Student: The target is a bacterial AAA-ATPase-like domain-containing protein, with this sequence: MVDDFEKDNPGFFYNPSKTFIDLYMKSGFYIAELVKRLYNSKCLKNTFPNFEERLKRILENQVCGFVPSPFIYNISTNFIFGNLSRDISRKNFVLEDTIPAAKEGKLQKLVDKYFE

The starting nanobody, numbered sequentially, is: EVQLLESGGGLVQPGGSLRLSCAASGRDFELYKLAWFRQAPGKERELVSEIKRLGRTDYADSVKGRFTISRDNSKNTLYLQMNSLKPEDTAVYYCNAIRHTYDPDLDYWGQGTLVTVSS

Modelled complex:
């Protein structure tokens, strides 16, 4: 589905203003795949030609995640950030279990609390 | 639903200044991330500047130090102050509003205002 839409509409899915949230992160594979696709997109390369600024833009402004436990947080953020610069903030990856908010119909309130 | 209307475009000499405005109608303006995009003829649309819901800003490298984005939530208006304009800034400028949600983002665009920088 995403691959088919991207093929037919290159750049539509991967502009610097679009955001992506993983509500219940596991390994970080979804986020890491999004980072790779955004990083390699023509639109991001044109707007942020410096590769370090492009990665910082993506990780601090476009991809976000809620991680349900400290163990998964360590695994997933180490996977996503790897050897990247320590100057890149991890603020968009939040240690929070989203299930209670989902059961109460308050997911949007939780998103608004952590992401701007 | 939000409707956006840009104004303030025009013809200006290199080195000059313009101030763009984007008037928004509809509810909940303060909940939106706002941005200016531009598109020159034959080129892809590109982000110029972004101001987040809580006021943090970001700028494309090509405009840093020359352009300033701001918002006035009491007037439902987004602004772009453009200084030290260059011929390369010639484009149609678009206002964009995005409601950041856990579903797909809600995404609204204005019709654009033309800025021409020429001697």
């Amino acid at each position: 589905m995403v691959d088919d839409f991207e093929k037919d509409n290159p750049g539509f899915f991967y502009n610097p203003s679009k955001t992506f949230i993983d509500l219940y992160m596991k390994s970080g594979f979804y986020i890491a795949e999004l980072v790779k696709r955004l990083y390699n997109s023509k639109c991001l390369k044109n707007t942020f030609p410096n590769f370090e600024e492009r990665l910082k833009r993506i990780l601090e402004n476009q991809v976000c995640g809620f991680v349900p436990s400290p163990f998964i947080y360590n695994i997933s953020t180490n996977f996503i950030f790897g050897n990247l610069s320590r100057d890149i903030s991890r603020k968009n990856f939040v240690l929070e279990d989203t299930i209670p908010a989902a059961k109460e119909g308050k997911l949007q309130k939780l998103v608004d609390k952590y992401f701007e | 639903e939000v409707q956006l209307l840009e104004s303030g475009g025009g013809l200006v000499q290199p080195g000059g200044s313009l101030r763009l405005s984007c008037a928004a109608s509809g509810r909940d303006f303060e909940l939106y991330k706002l941005a200016w995009f531009r598109q020159a003829p034959g080129k892809e649309r590109e982000l110029v500047s972004e101001i987040k819901r809580l006021g943090r800003t970001d700028y494309a490298d090509s405009v840093k130090g020359r352009f300033t984005i701001s918002r006035d939530n009491s007037k439902n208006t987004l602004y772009l102050q453009m200084n030290s304009l260059k011929p390369e800034d010639t484009a149609v400028y678009y206002c964009n509003a995005i409601r950041h949600t856990y579903d797909p983002d809600l995404d609204y665009w204005g019709q654009g205002t033309l800025v021409t920088v020429s001697s």

Tutor: All the structures and binding changes here are computed predictions, not observations.

Student: Does a candidate with Arg53Lys and Ile98Val bind worse than the starting design?

Tutor: No, it is predicted to bind better, and becomes the reference. In CDR2, Lys53 keeps arginine's hydrogen bonds to the backbone of target Asp112 and Phe115. In CDR3, Val98 touches target Thr19 as well as Ser17. Smaller side chains may settle more easily here, but neither replacement can be credited alone.

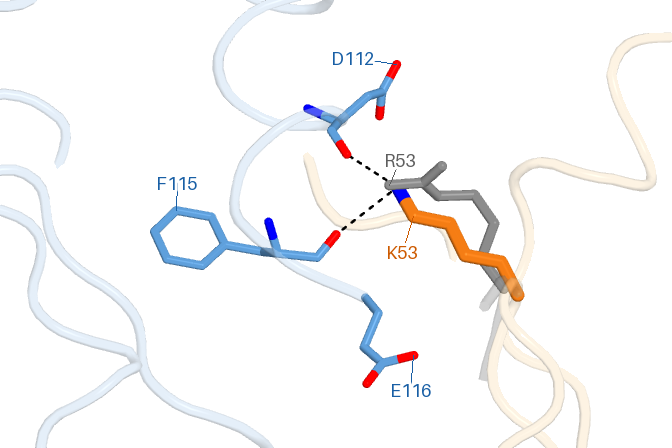
Arg53Lys beside target Asp112, Phe115 and Glu116, with the old side chain gray, the new one orange and target residues blue. These views use one predicted model apiece and draw its polar contacts as dashes; a bond that most other predictions lack is treated as absent in the text.

Student: Would Pro104Glu improve the binder?

Tutor: Probably not; it looks worse. This CDR3 proline's backbone hydrogen-bonds to target Lys18, whereas glutamate finds no steady partner. Binder Asn96 and Thr101 also lose hydrogen bonds, and new contacts elsewhere apparently fail to compensate.

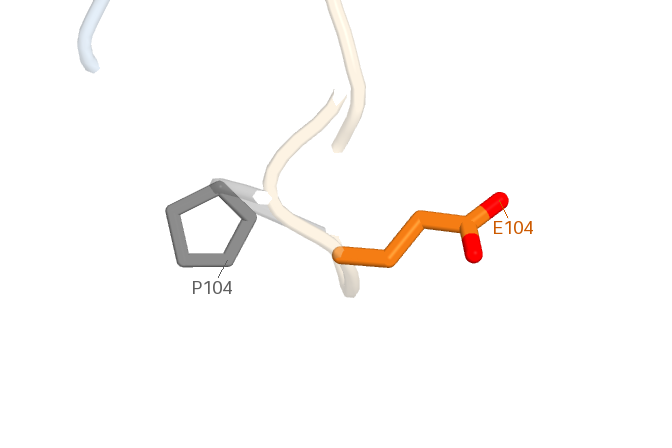
Pro104Glu, with the old binder overlaid on the new pose and no target residue close enough to draw.

Student: What do Asn96Pro and Thr101Asp together mean for binding?

Tutor: Reduced binding is predicted. These CDR3 residues lose their hydrogen bonds, Asn96 to target Ser17 and Thr101 to target Gln108, and neither newcomer makes a lasting contact. Proline and aspartate both lack a side-chain donor, which may matter.

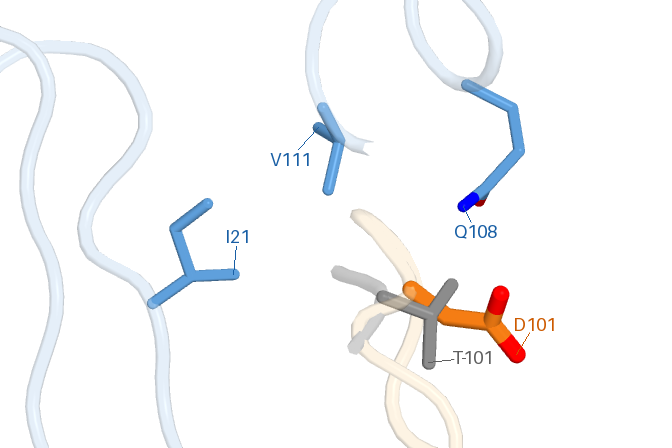
Thr101Asp near target Ile21, Gln108 and Val111.

Student: Which way does Asp58Phe shift affinity?

Tutor: Upward in the prediction, so this becomes the reference. The CDR2 position trades a salt bridge with target Arg57 for packing against target Phe48. Burying two aromatic surfaces plausibly pays more than an ion pair that competes with water.

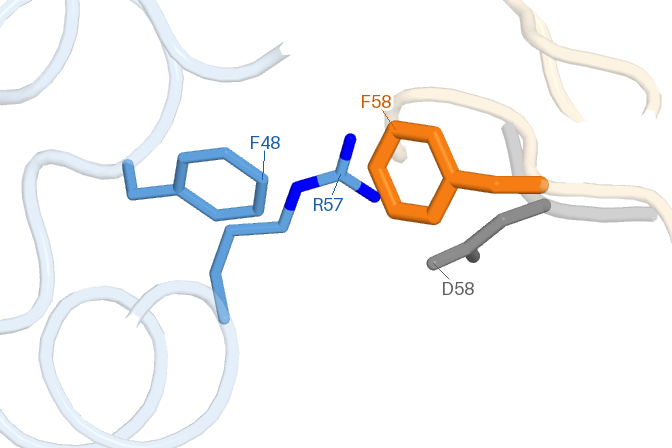
Asp58Phe with target Phe48 and Arg57.

Student: Could Lys33His with Leu54Phe strengthen binding?

Tutor: No, the pair likely weakens it. In CDR1, His33 keeps lysine's contacts with target Ser17 and eases the like-charge approach to target Arg57. In CDR2, Phe54 rests on target Glu116, which leucine only grazes. However, binder Phe37 and Asn96 lose touch with that serine, perhaps outweighing the gains.

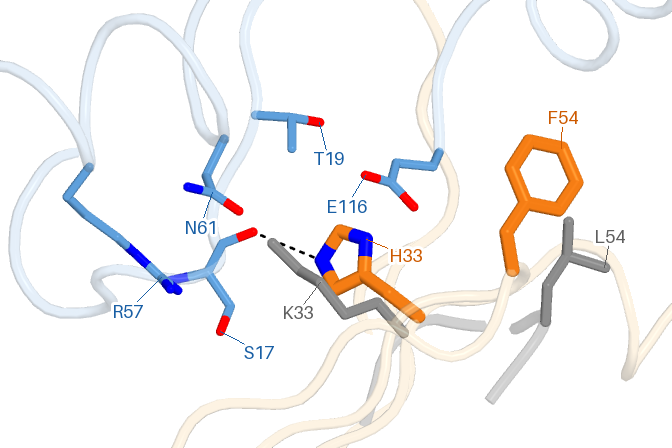
Lys33His and Leu54Phe among target Ser17, Thr19, Arg57, Asn61 and Glu116.

Student: Is the candidate with Arg99Tyr and His100Leu worse than the reference?

Tutor: No, it is predicted to be better, and both CDR3 replacements carry forward. Tyr99, like arginine, only brushes target Gln108. Leu100 keeps histidine's backbone hydrogen bond to that glutamine and its packing on target Thr19 and Phe115, and adds target Ile21. This largely nonpolar patch may suit leucine, though the two changes arrive together.

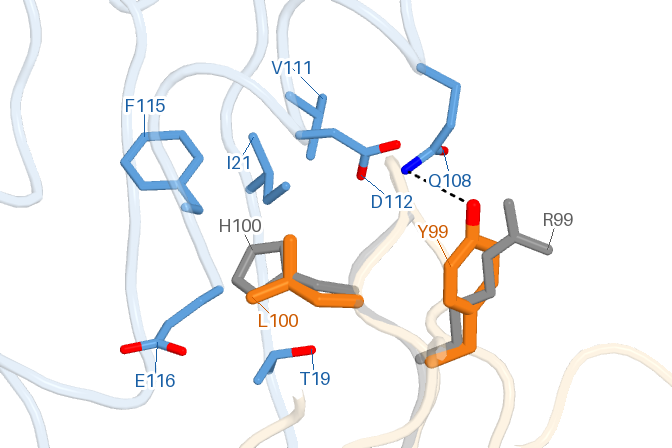
Arg99Tyr and His100Leu with target Thr19, Ile21, Gln108, Val111, Asp112, Phe115 and Glu116.

Student: Would Tyr102Ile make the binder better?

Tutor: Probably not; it looks unchanged, so tyrosine stays. Either side chain at this CDR3 position lies against target Leu23, Leu107 and Gln108. Isoleucine adds a backbone hydrogen bond to the glutamine, while binder Thr101 loses its bond there.

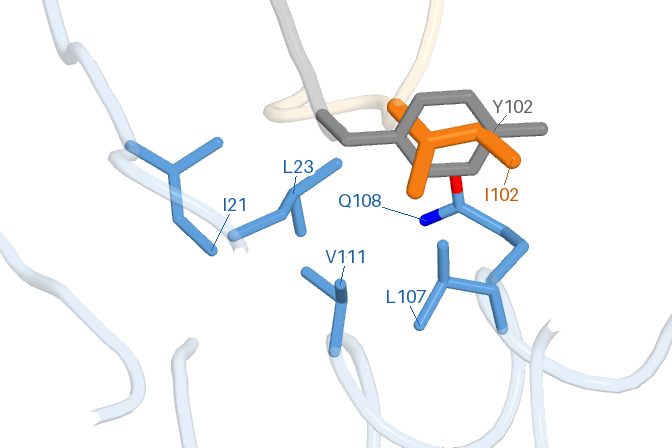
Tyr102Ile beside target Ile21, Leu23, Leu107, Gln108 and Val111.

Student: How would you sum up Pro104Gly?

Tutor: Enhanced binding is predicted, making this the reference. Neither residue holds a steady target contact in this setting. Nearby, binder Tyr99 gains a hydrogen bond to target Asp112 and Leu100 reaches target Val111, although Thr101 loses its bond to target Gln108. Glycine may let the loop adopt a shape unavailable to proline or glutamate.

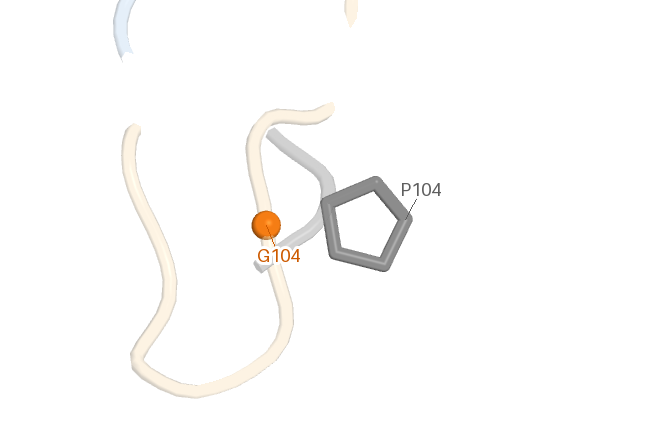
Pro104Gly, with no target residue near enough to draw.

Student: In which direction do Phe58Thr and Asp107Val move affinity?

Tutor: Sharply downward in the prediction, with no reliable bound arrangement to inspect. The candidate gives up both the ring against target Phe48 and the CDR3 charge paired with target Lys18. Either loss could be responsible.

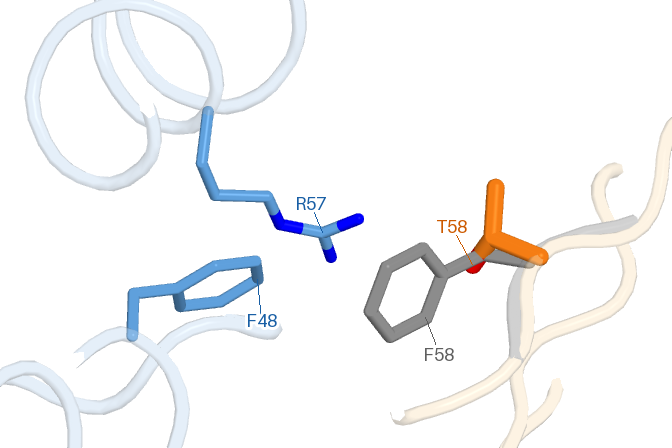
Phe58Thr overlaid on the reference pose, near target Phe48 and Arg57.

Student: Could Tyr102Val boost binding?

Tutor: No, it likely stays level. The shorter valine misses target Leu23 but keeps the packing on target Leu107 and Gln108 and the backbone hydrogen bond. Reaching that first leucine seems dispensable.

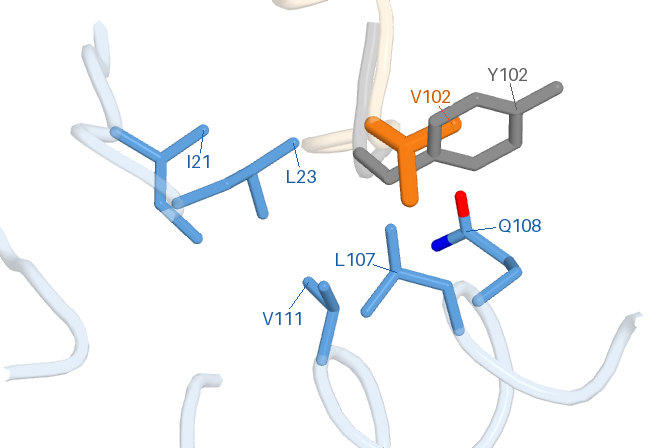
Tyr102Val near target Ile21, Leu23, Leu107, Gln108 and Val111.

Student: With Gly104 now in place, is Tyr102Ile worse than the reference?

Tutor: No, they are predicted to be comparable. Isoleucine retains all of tyrosine's contacts, suggesting that an aromatic ring is optional. As with valine, binder Leu100 slips off target Phe115 at no evident cost.

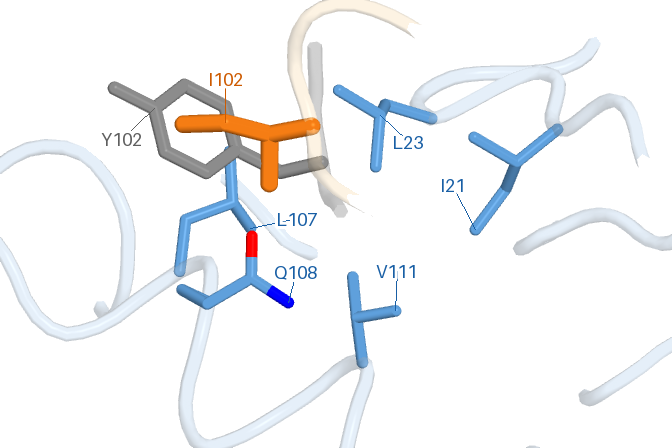
Tyr102Ile in the Gly104 background, with target Ile21, Leu23, Leu107, Gln108 and Val111.

Student: Would Tyr102Phe be an improvement?

Tutor: Probably not; it looks unchanged. Phenylalanine touches the same target residues and keeps the backbone hydrogen bond, so tyrosine's hydroxyl appears to add little.

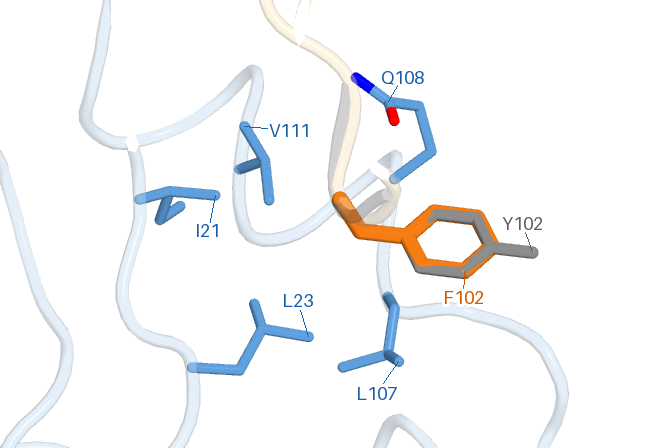
Tyr102Phe alongside target Ile21, Leu23, Leu107, Gln108 and Val111.

Student: What is the consequence of Lys33Tyr with Tyr102Glu?

Tutor: Greatly reduced binding is predicted. Tyr33 abandons target Ser17 for target Thr19 and Glu116. Glu102 hydrogen-bonds to target Gln108 and still touches target Leu107, but leaves target Leu23. A charge on this nonpolar surface is probably costly, though the lost serine bond may contribute too.

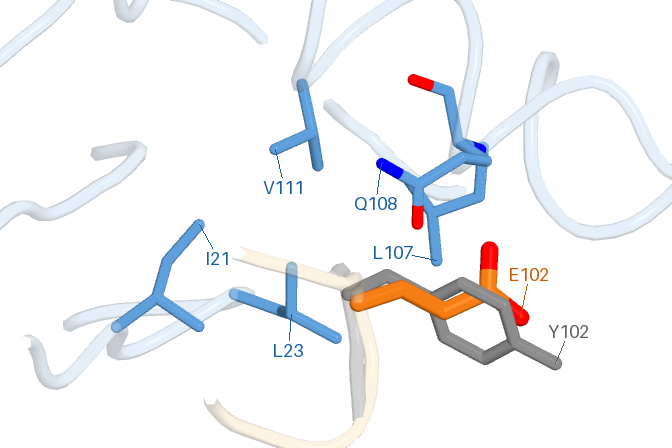
Tyr102Glu with target Ile21, Leu23, Leu107, Gln108 and Val111.

Student: Which way does reverting with Tyr99Arg shift affinity?

Tutor: Neither way; it is likely unchanged, and tyrosine stays. Hydrogen bonds to target Gln108 and Asp112 give way to a salt bridge with that aspartate. This even trade suggests that His100Leu supplied the earlier paired gain.

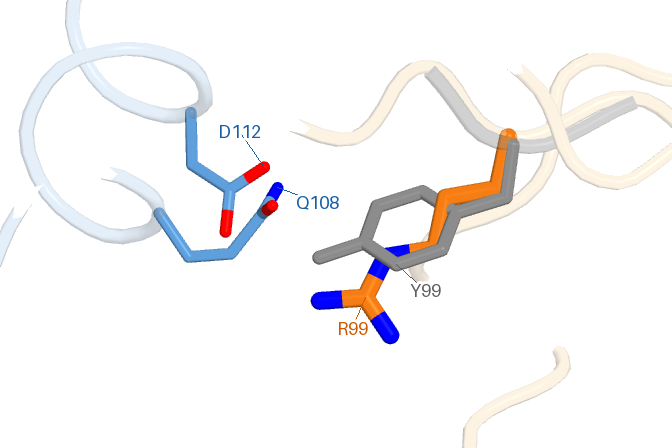
Tyr99Arg with target Gln108 and Asp112.

Student: Could Thr101Gln tighten binding?

Tutor: No, it likely stays level. Threonine only skims target Ile21 and Gln108, while the longer glutamine settles against the latter. That extra contact seems too peripheral to matter.

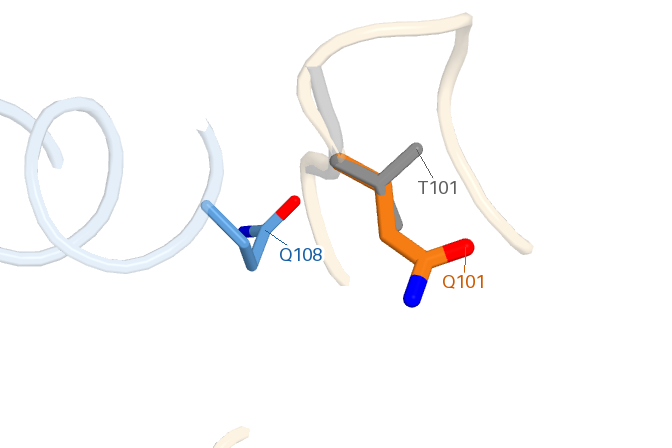
Thr101Gln next to target Gln108.

Student: Is the Arg56Lys candidate worse than the reference?

Tutor: No, the prediction makes them comparable. The CDR2 arginine forms a salt bridge with target Glu116 but sits near the positive target Lys91. Lysine keeps neither interaction, so losing an attraction and a repulsion may roughly cancel.

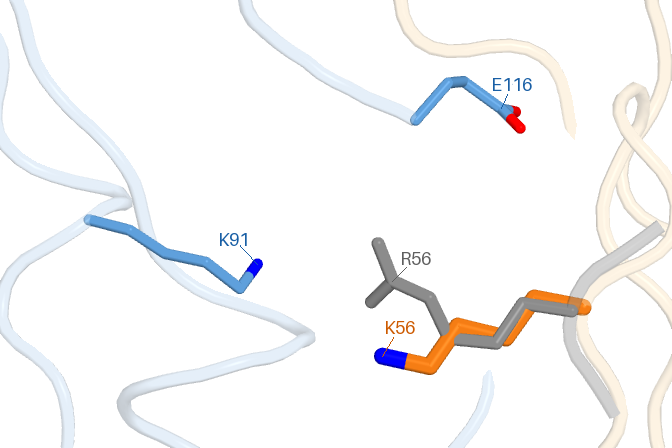
Arg56Lys with target Lys91 and Glu116.

Student: Would Phe58Arg with Leu100Pro make a better binder?

Tutor: Probably not; it looks far worse, and no dependable pose emerges. Arginine would replace the ring on target Phe48 with a positive charge near target Arg57. Proline would sacrifice leucine's reach into the nonpolar patch and constrain the backbone. Their separate effects are unknown.

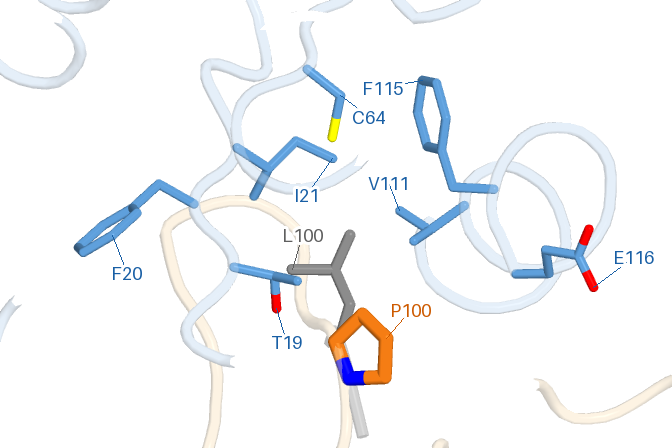
Leu100Pro overlaid on the reference pose, with target Thr19, Phe20, Ile21, Cys64, Val111, Phe115 and Glu116.

Student: How does binding respond to Lys33Tyr with Leu54Asp?

Tutor: It is predicted to fall. Tyr33 still touches target Ser17 and hydrogen-bonds to target Arg57, but loses lysine's bond to the serine backbone. Asp54 brings a negative charge near target Glu116, probably causing repulsion. Binder Lys52 also loses its hydrogen bond to target Asn61, and Asp107 its salt bridge with target Lys18.

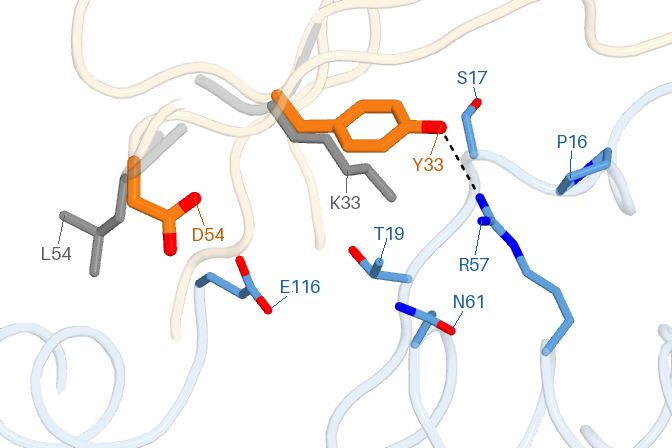
Lys33Tyr and Leu54Asp among target Pro16, Ser17, Thr19, Arg57, Asn61 and Glu116.

Student: Where do Leu100Asn and Asp105Asn take affinity?

Tutor: Downward; it likely drops. Asn100 gains hydrogen bonds to target Thr19 and the backbone of target Glu116, but stops packing on target Ile21, Val111 and Phe115. Also in CDR3, Asn105 keeps aspartate's hydrogen bonds to that threonine but loses the salt bridge with target Lys18. The new bonds apparently cannot repay the lost burial and charge pairing.

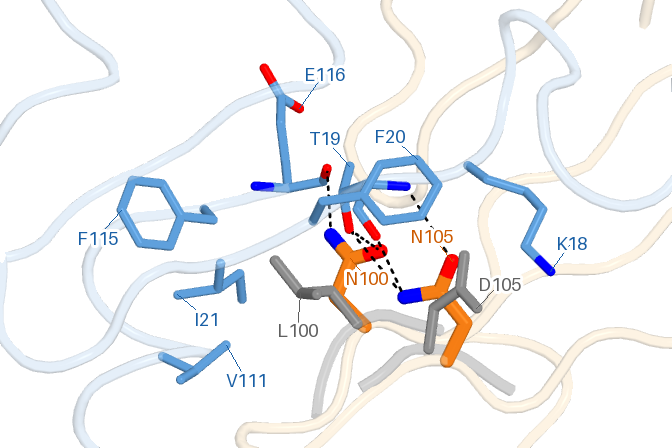
Leu100Asn and Asp105Asn with target Lys18, Thr19, Phe20, Ile21, Val111, Phe115 and Glu116.

Student: Which design comes out best overall?

Tutor: The one carrying Arg53Lys, Asp58Phe, Ile98Val, Arg99Tyr, His100Leu and Pro104Gly. It is predicted to bind far better than the start, with a confidently modelled interface. Its sequence is: EVQLLESGGGLVQPGGSLRLSCAASGRDFELYKLAWFRQAPGKERELVSEIKKLGRTFYADSVKGRFTISRDNSKNTLYLQMNSLKPEDTAVYYCNAVYLTYDGDLDYWGQGTLVTVSS

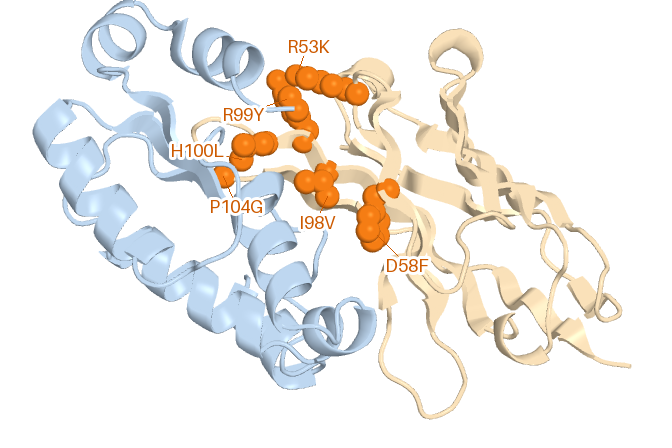
The final complex, with the target pale blue, the binder pale orange and side chains that differ from the start as orange spheres.

Student: So what does this target want from a binder?

Tutor: The predictions favor nonpolar side chains at three binder positions: phenylalanine at 58 against target Phe48, leucine at 100 against target Ile21, Val111 and Phe115, and an aromatic or branched hydrophobic residue at 102 against target Leu107. Glycine at 104 helps, apparently through loop shape.

Around these, they favor keeping the polar anchors: binder Lys33 and Asn96 on target Ser17, Asp105 on target Lys18 and Thr19, and Asp107 on target Lys18. That evidence comes from paired replacements, so it is less certain. Lys53 and Val98 are favored as a pair. There is latitude for tyrosine or arginine at 99, threonine or glutamine at 101, and arginine or lysine at 56.

The predictions argue against glutamate at 104 and, again from pairs, against polar or charged residues on the nonpolar patches, proline at 96 or 100, and an acid at 54 facing target Glu116.